# Fitting a nanobody to bacterial cytidine deaminase

Bacterial cytidine deaminase is an enzyme that converts cytidine to uridine. The site considered here spans its N-terminal helix and the neighbouring strands and loops.

Target sequence: MIERFEPLLEAARAVTGEFPLSPDGLSAGGVGAAILTAGGNVYTGICIDVSCGIGFCAEHAAIAEMLKHRETQIVAVVAVCEEGVLPPCGRCREFMMQIDRRNADAEVMVAEDTVVKLGSLLPFYWNG

Starting nanobody: QVKLQESGGGLVQPGGSLRLSCASSVPIFTILASGWYRQAPGKQRELVAGIINNHLTSYADSVKGRFTISRDDAKNTVFLQMNSLTTEDTAVYYCNAYGFPEGELSDYWGQGTQVTVSS

In silico complex, binder last:
């Protein structure tokens, strides 16, 4: 277990909780995410599970908030669901890399006892 | 050179209180995460309390409600208030800081301070 990120994991868990949107099985909040920035700020987000290609990952929401505050450098990121820690999907990996080249060194929690650098999860991003 | 200096340890009776301090030789804004760890004889080192920024905290289950971590940016210091101490709290307590004080993301550790809870 990577103990220093326990408060970040707890922040992600605090926003996690699936709830229904409209009828017919659409939902949000089944995954929660938290991002620690080099500026020392924490941003959280939840996933949106809707149809027609509209939905997005919890990490996208946290990143959007980070960017709104003009921060681009990520130090650590975690996403969780009810069952535990989830590694980022490929779109989230690409998103973080395209924002700031230093994010190759961001620590990504991929399991409760495992942290890796983003660069090892995406050794060649779209432009490199 | 980054230095963390713990203080406030010592001998205390069960039910007593202590306040540990971890003074940093570098500006606290270069520290992203801080924590107090402890190691009892024959046991693995464990996280007691963690703090990210001055806001997000977590605690080991064994100390919840009794211990409080805090950070005072003006004093470059992280504190651990320990109340209702028991003999199971006897350990060497270590301060940890994680951040960019030397330009690269790194961990820094204090030398430790002994806390002994005994009748």
């Amino acid at each position: 277990m990577i103990e220093r990120f326990e408060p970040l994991l707890e922040a992600a868990r605090a926003v996690t909780g699936e709830f229904p949107l409209s009828p017919d099985g659409l939902s949000a909040g089944g995954v929660g995410a938290a991002i620690l920035t080099a500026g020392g700020n924490v941003y959280t987000g939840i996933c949106i599970d809707v149809s027609c290609g509209i939905g997005f990952c919890a990490e996208h929401a946290a990143i959007a908030e980070m960017l709104k505050h003009r921060e681009t450098q990520i130090v650590a990121v975690v996403a969780v669901c009810e069952e535990g820690v989830l590694p980022p999907c490929g779109r989230c990996r690409e998103f973080m890399m395209q924002i700031d080249r230093r994010n190759a060194d961001a620590e990504v929690m991929v399991a409760e006892d495992t942290v890796v650098k983003l660069g090892s999860l995406l050794p060649f991003y779209w432009n490199g | 050179q980054v230095k963390l200096q713990e203080s406030g340890g010592g001998l205390v009776q069960p039910g007593g209180s202590l306040r540990l301090s971890c003074a940093s030789s570098v500006p606290i804004f270069t520290i992203l995460a801080s924590g107090w760890y402890r190691q009892a004889p024959g046991k693995q080192r464990e996280l007691v309390a963690g703090i990210i920024n001055n806001h997000l905290t977590s605690y080991a289950d064994s100390v919840k409600g009794r211990f409080t971590i805090s950070r005072d940016d003006a004093k470059n210091t992280v504190f651990l208030q320990m109340n209702s101490l028991t003999t199971e709290d006897t350990a060497v307590y270590y301060c940890n800081a994680y951040g960019f004080p030397e330009g690269e993301l790194s961990d820094y550790w204090g030398q430790g301070t002994q806390v002994t809870v005994s009748s």

All structures and binding effects described here are computed predictions, with no laboratory measurement behind them. Numbering runs sequentially along each chain, not by an antibody scheme. Swaps are always in the nanobody, whose binding loops are called CDRs, and each mutant is built from and compared with the current lead, the best design so far.

## CDR2 and its neighbours on the helix and strands

The first mutant combines Gly50Glu, Ile51Thr, Ser58Leu and Tyr98Arg. In CDR2, Gly50 and Ile51 graze target Pro7, while Ser58 rests against Glu6 and Pro7. In CDR3, Tyr98 contacts target Arg4 and Phe5 and hydrogen-bonds to Glu107. Predicted binding is far weaker, with no reliable placement on the target. An arginine beside target Arg4 may be repelled, though no swap is isolated.

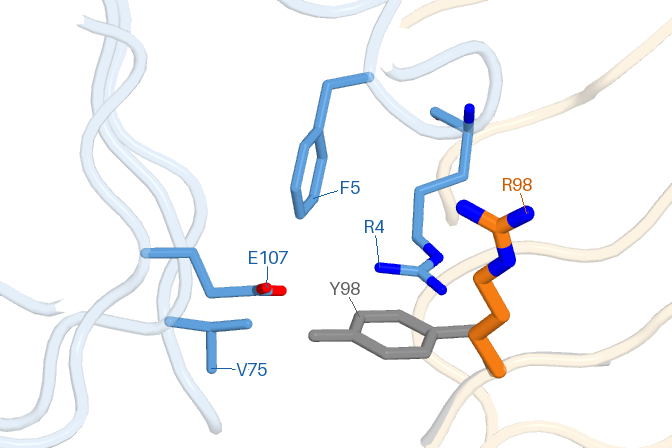
Tyr98Arg overlaid on the lead's pose, with the old side chain gray, the new one orange, and target Arg4, Phe5 and Glu107 blue. Only one of the repeated predictions is pictured each time, with dashes for its possible hydrogen bonds; the discussion ignores those that don't recur across predictions.

Tyr98Arg also appears with Leu32Thr, Asn53Asp and Thr57Ser. CDR1's Leu32 touches target Ala38 and Val75, Asn53 hydrogen-bonds to the Gly40 backbone, and Thr57 brushes Pro7 and Glu10. This mutant scores far below the lead and has no convincing pose. The shared arginine is a suspect, as is aspartate, whose side chain cannot donate a hydrogen bond.

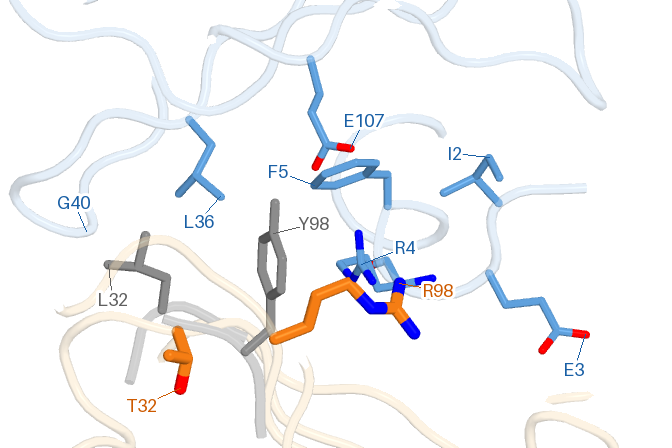
Tyr98Arg and Leu32Thr overlaid on the lead's pose near target Arg4, Leu36 and Glu107.

Leu32Glu and Leu56Gln replace two leucines, the first against target Ala38 and Val75, the second against Ala11 and Val42. The predicted loss is large, and the pose uncertain. These nonpolar patches probably cannot accommodate a charge and an amide together.

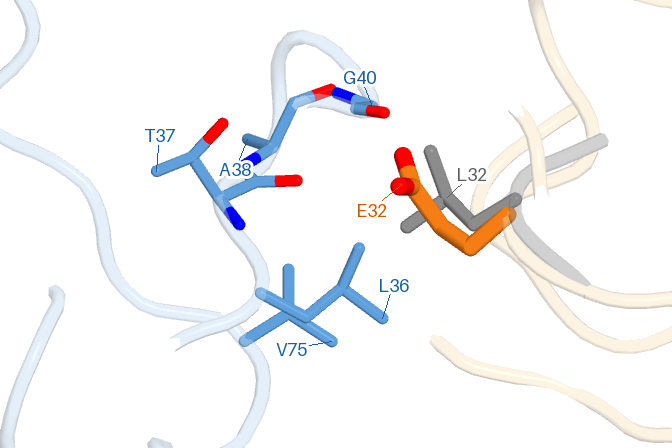
Leu32Glu overlaid on the lead's pose near target Leu36, Ala38 and Val75.

Gly50Phe, Leu56Tyr, Ser58His and Tyr98Leu enlarge three residues facing the target helix and remove the hydroxyl bonded to target Glu107. This is expected to be a much weaker binder, with no dependable pose. Crowding along the helix is one possible cause.

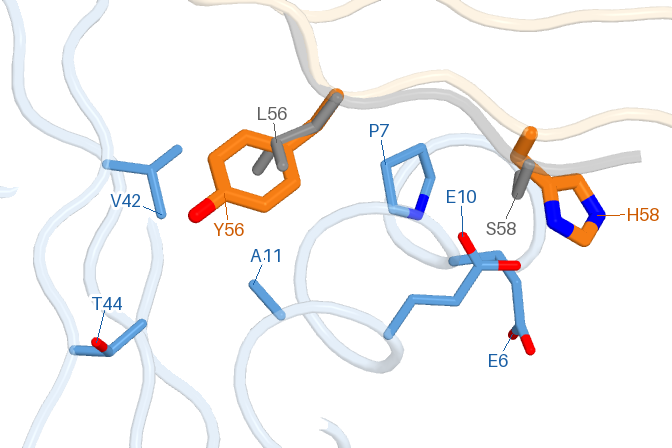
Leu56Tyr and Ser58His beside target Pro7, Glu10, Ala11 and Val42.

Ile52Tyr, Thr57Leu and Ser58Ile all fall in CDR2. Ile52 lies against target Pro7, Leu8 and Leu36, Thr57 skims the helix, and Ser58 meets Glu6 and Pro7. The mutant scores above the start and becomes the current lead.

Tyr52 covers target Pro7, Leu36 and Val42 and hydrogen-bonds to the Leu8 backbone. Ile58 spans target Pro7, Glu10 and Ala11, while Leu57 makes no lasting contact. Framework Tyr37 and Arg45 gain a hydrogen bond and a salt bridge, respectively, to target Glu3, although some packing elsewhere is lost. Fuller nonpolar coverage by positions 52 and 58 plausibly helps.

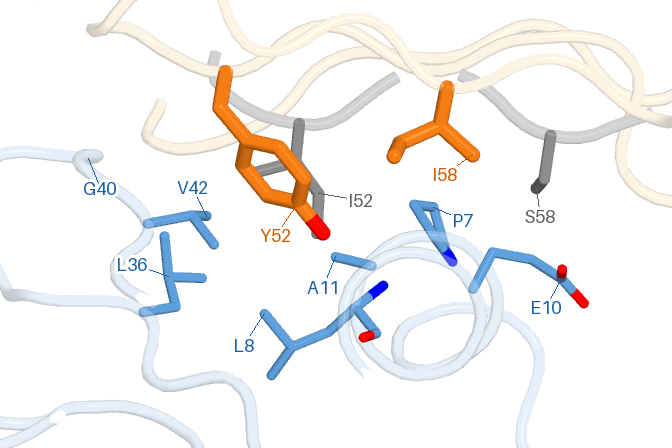
Ile52Tyr and Ser58Ile beside target Pro7, Leu8, Ala11 and Val42.

## CDR3 and the middle of the interface

Ile58Thr, Tyr98Asn, Phe100Asn and Leu105Met alter that helix contact and CDR3. In the current lead, Tyr98 meets target Arg4, Leu36 and Glu107, Phe100 covers Ala38 and Val75, and Leu105 touches Glu107. Predicted binding is far weaker, and no trustworthy pose emerges. Trading two rings for small amides probably gives up too much packing surface.

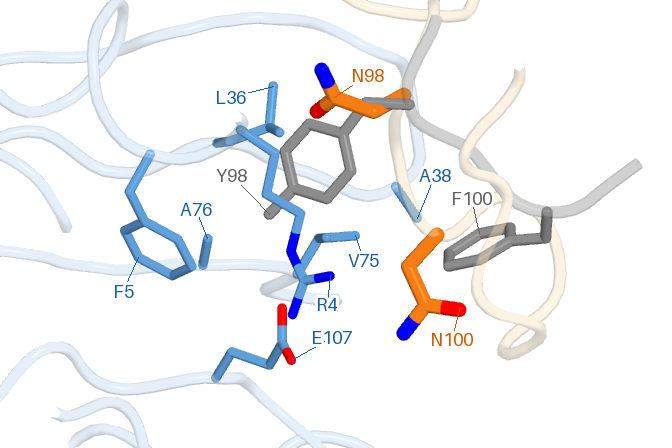
Tyr98Asn and Phe100Asn beside target Arg4, Ala38, Val75 and Glu107.

Ala33Ile, Tyr52Phe, Ile58Val and Phe100Tyr enlarge an alanine with no steady partner and make conservative changes over target Leu36, Pro7 and Val75. The result is a predicted gain, and all four swaps carry forward.

Ile33 now reaches target Pro7 and Leu36, and Phe52 sits among Pro7, Leu8, Leu36 and Val42. Val58 keeps the helix contacts, and Tyr100 hydrogen-bonds to the target's Ala38 backbone. A better-filled hydrophobic centre may outweigh both the lost bond at 52 and the approach of binder Asp61 to the similarly charged target Glu10.

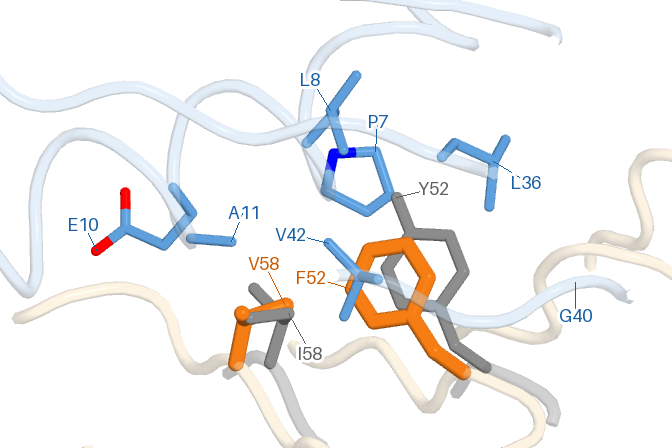
Tyr52Phe and Ile58Val beside target Pro7, Leu8, Ala11 and Leu36.

His55Gly and Pro101Glu change CDR2 and CDR3 residues that have no consistent contact with the target. Predicted binding is stronger, making this the current lead. Neither new residue makes steady contact either, so the contacts do not explain the gain.

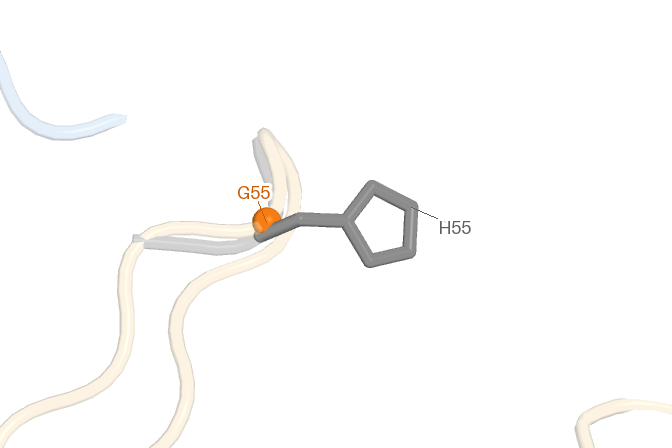
His55Gly, with no target residue close enough to draw.

Asn54Asp comes with Val58Tyr, Leu105Ala and Asp107Phe. Asn54 hydrogen-bonds with target Asn41 and the Val42 backbone, and Val58 lies on the helix. Binder Leu105 only grazes target Val75 and Glu107, as Asp107 does target Arg4. The mutant scores far below the lead and cannot be placed reliably. Disrupted hydrogen bonding at 54 or excess bulk at 58 could be responsible.

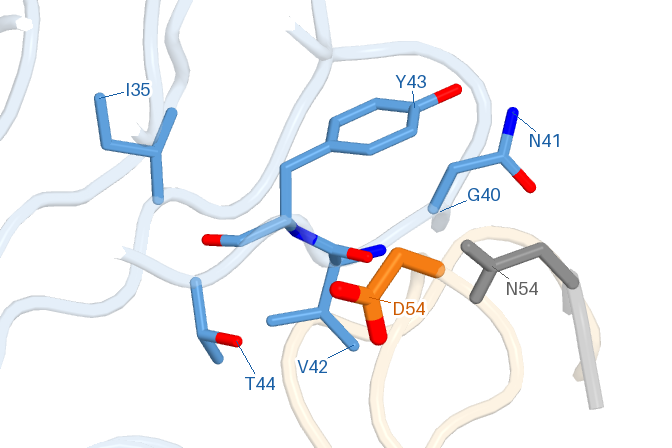
Asn54Asp overlaid on the lead's pose near target Asn41 and Val42.

## Around target Leu36 and the adjoining loop

Phe52Met and Tyr100Phe change the ring amid target Pro7, Leu8, Leu36 and Val42, and the ring now resting on Val75. The predicted loss is large. Met52 retains only target Pro7 and Val42, while Phe100 touches Ala38 and Val75. Because earlier leads carried Phe100, reduced packing at 52 is the likelier cause.

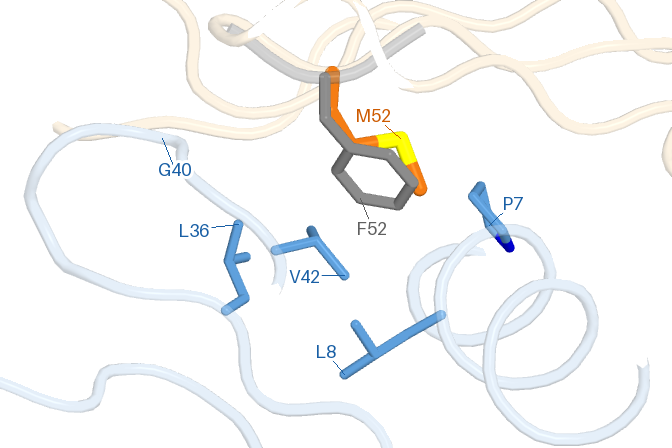
Phe52Met beside target Pro7, Leu8, Leu36 and Val42.

Another mutant joins Leu32Met, Ile33Ser, Tyr100His and Leu105Val. Leu32 contacts target Leu36, Gly40 and Val75, and Ile33 bridges Pro7 and Leu36. Tyr100 rests on target Val75, which Leu105 brushes. This is expected to be a weaker binder than the lead. Met32, His100 and Val105 all touch the target, but Ser33 has no steady partner, suggesting that the isoleucine's packing is missed.

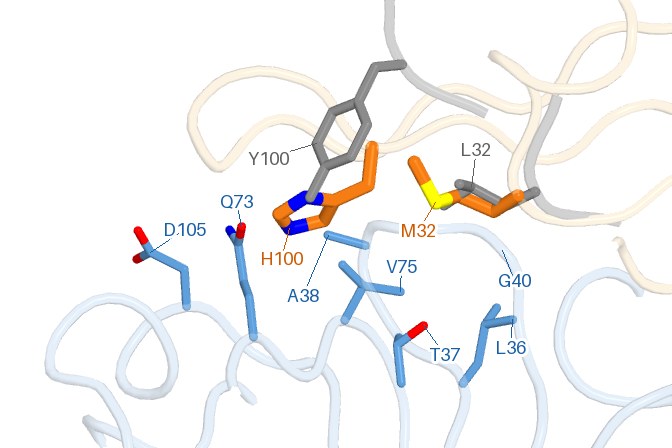
Leu32Met and Tyr100His beside target Leu36, Ala38 and Val75.

Phe52Arg and Asn53Val replace the central ring and an asparagine that hydrogen-bonds to the target backbone at Gly39 and Gly40. Predicted binding is far weaker, with no credible pose. Burying a charge in a nonpolar hollow is probably costly, and valine's side chain offers no hydrogen bond.

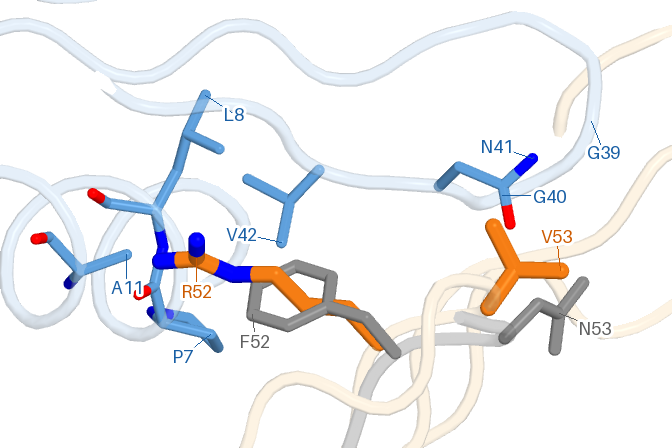
Phe52Arg and Asn53Val overlaid on the lead's pose near target Pro7, Gly39, Gly40 and Val42.

Leu32Gln arrives with Leu56Ile, Leu57Ala and Glu102Arg. Leu32 sits against target Leu36, Gly40 and Val75, and Leu56 against Val42, while the other two lack stable contacts. The mutant scores above the current lead and replaces it.

Gln32 keeps target Leu36 and Gly40 and adds a hydrogen bond to the Ala38 backbone, while Ile56 stays on Val42. In CDR3, the Gly103 backbone bonds to target Lys117 and Leu105 meets Arg4 and Leu36, as Tyr98 releases Leu36 and Glu107. The gain may come from a neutral amide suiting the loop's backbone, from the rearranged CDR3 contacts, or both.

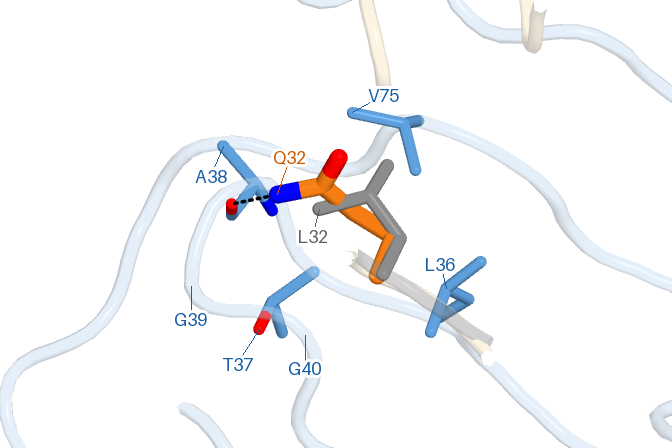
Leu32Gln beside target Leu36, Ala38 and Gly40.

Asn53Lys, Tyr59Gln and Gly103Ala alter the residues that, respectively, bond to target Gly39 and Gly40, brush Glu10, and bond to Lys117. The predicted loss is large. Lys53 still touches target Gly40, but the hydrogen bonds from binder positions 53, 54 and 103 vanish, even as Tyr98 regains its bond to target Glu107. Gln59 remains peripheral. Lysine may unsettle CDR2's close fit to the target backbone.

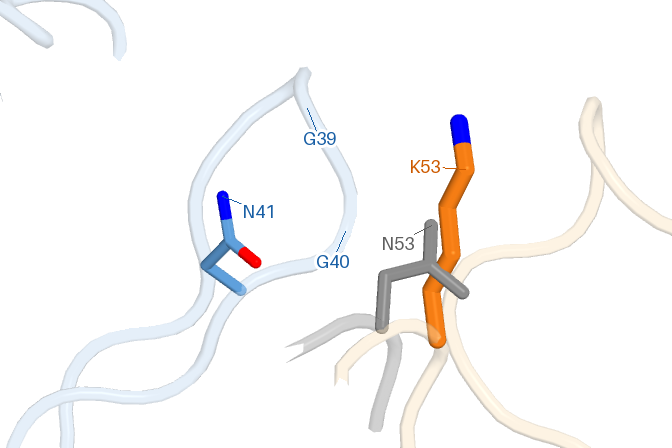
Asn53Lys beside target Gly39, Gly40 and Asn41.

Phe52Ala, Asn54Val, Tyr98Phe and Tyr100Pro change the central ring, the amide bonded to target Asn41 and Val42, and the tyrosines on Arg4 and Val75. This mutant scores far below the lead, and its pose shifts. Ala52 reaches only target Val42, and Val54 and Gln32 make no hydrogen bonds to the target. Phe98 and Pro100 pick up contacts, apparently too little to compensate.

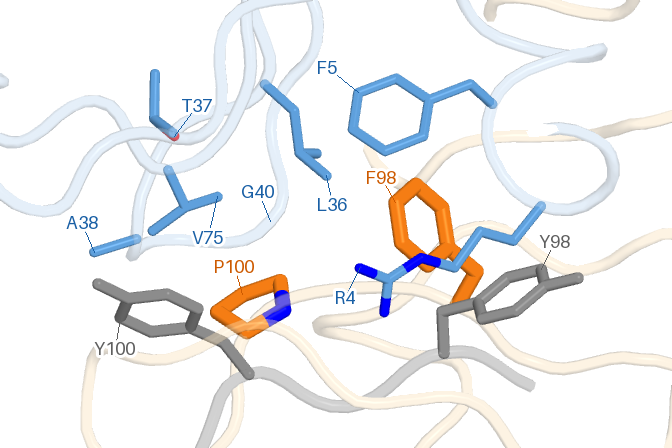
Tyr100Pro and Tyr98Phe beside target Arg4, Phe5, Leu36 and Val75.

## The whole interface

The best design is the lead that acquires Leu32Gln, Leu56Ile, Leu57Ala and Glu102Arg, inheriting Ile33, Phe52, Gly55, Val58, Tyr100 and Glu101. Its interface is confidently modelled, and it is expected to be a far stronger binder than the start.

Final sequence: QVKLQESGGGLVQPGGSLRLSCASSVPIFTIQISGWYRQAPGKQRELVAGIFNNGIAVYADSVKGRFTISRDDAKNTVFLQMNSLTTEDTAVYYCNAYGYERGELSDYWGQGTQVTVSS

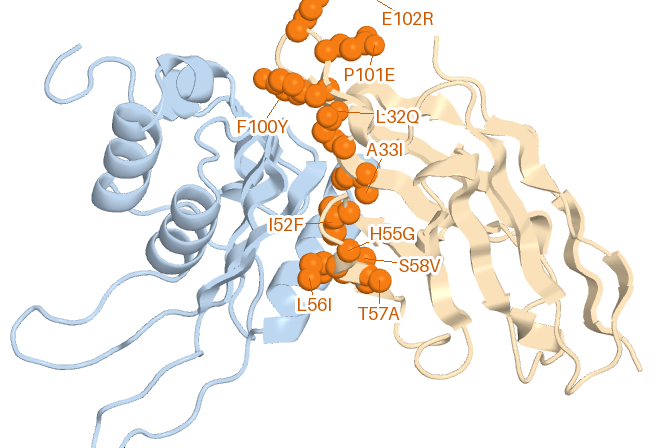
The final complex, with the target pale blue, the binder pale orange, and side chains that differ from the start as orange spheres.

The predictions favor a hydrophobic centre over target Pro7, Leu8, Leu36 and Val42: an aromatic ring at binder position 52, supported by isoleucine at 33 and branched aliphatic residues at 56 and 58. Beside it, they favor neutral amides at 32, 53 and 54, hydrogen-bonding along the target from Ala38 to Val42. At the edges, rings at 98 and 100 cover target Arg4 and Val75, Gly103 reaches target Lys117, and framework Tyr37 and Arg45 hold target Glu3.

Since the swaps come in groups, each preference is an inference. With that caution, the predictions argue against losing the ring at 52, placing acids at 32, 53 or 54, putting lysine at 53 or arginine at 98, and crowding the helix with large rings at 50, 56 or 58.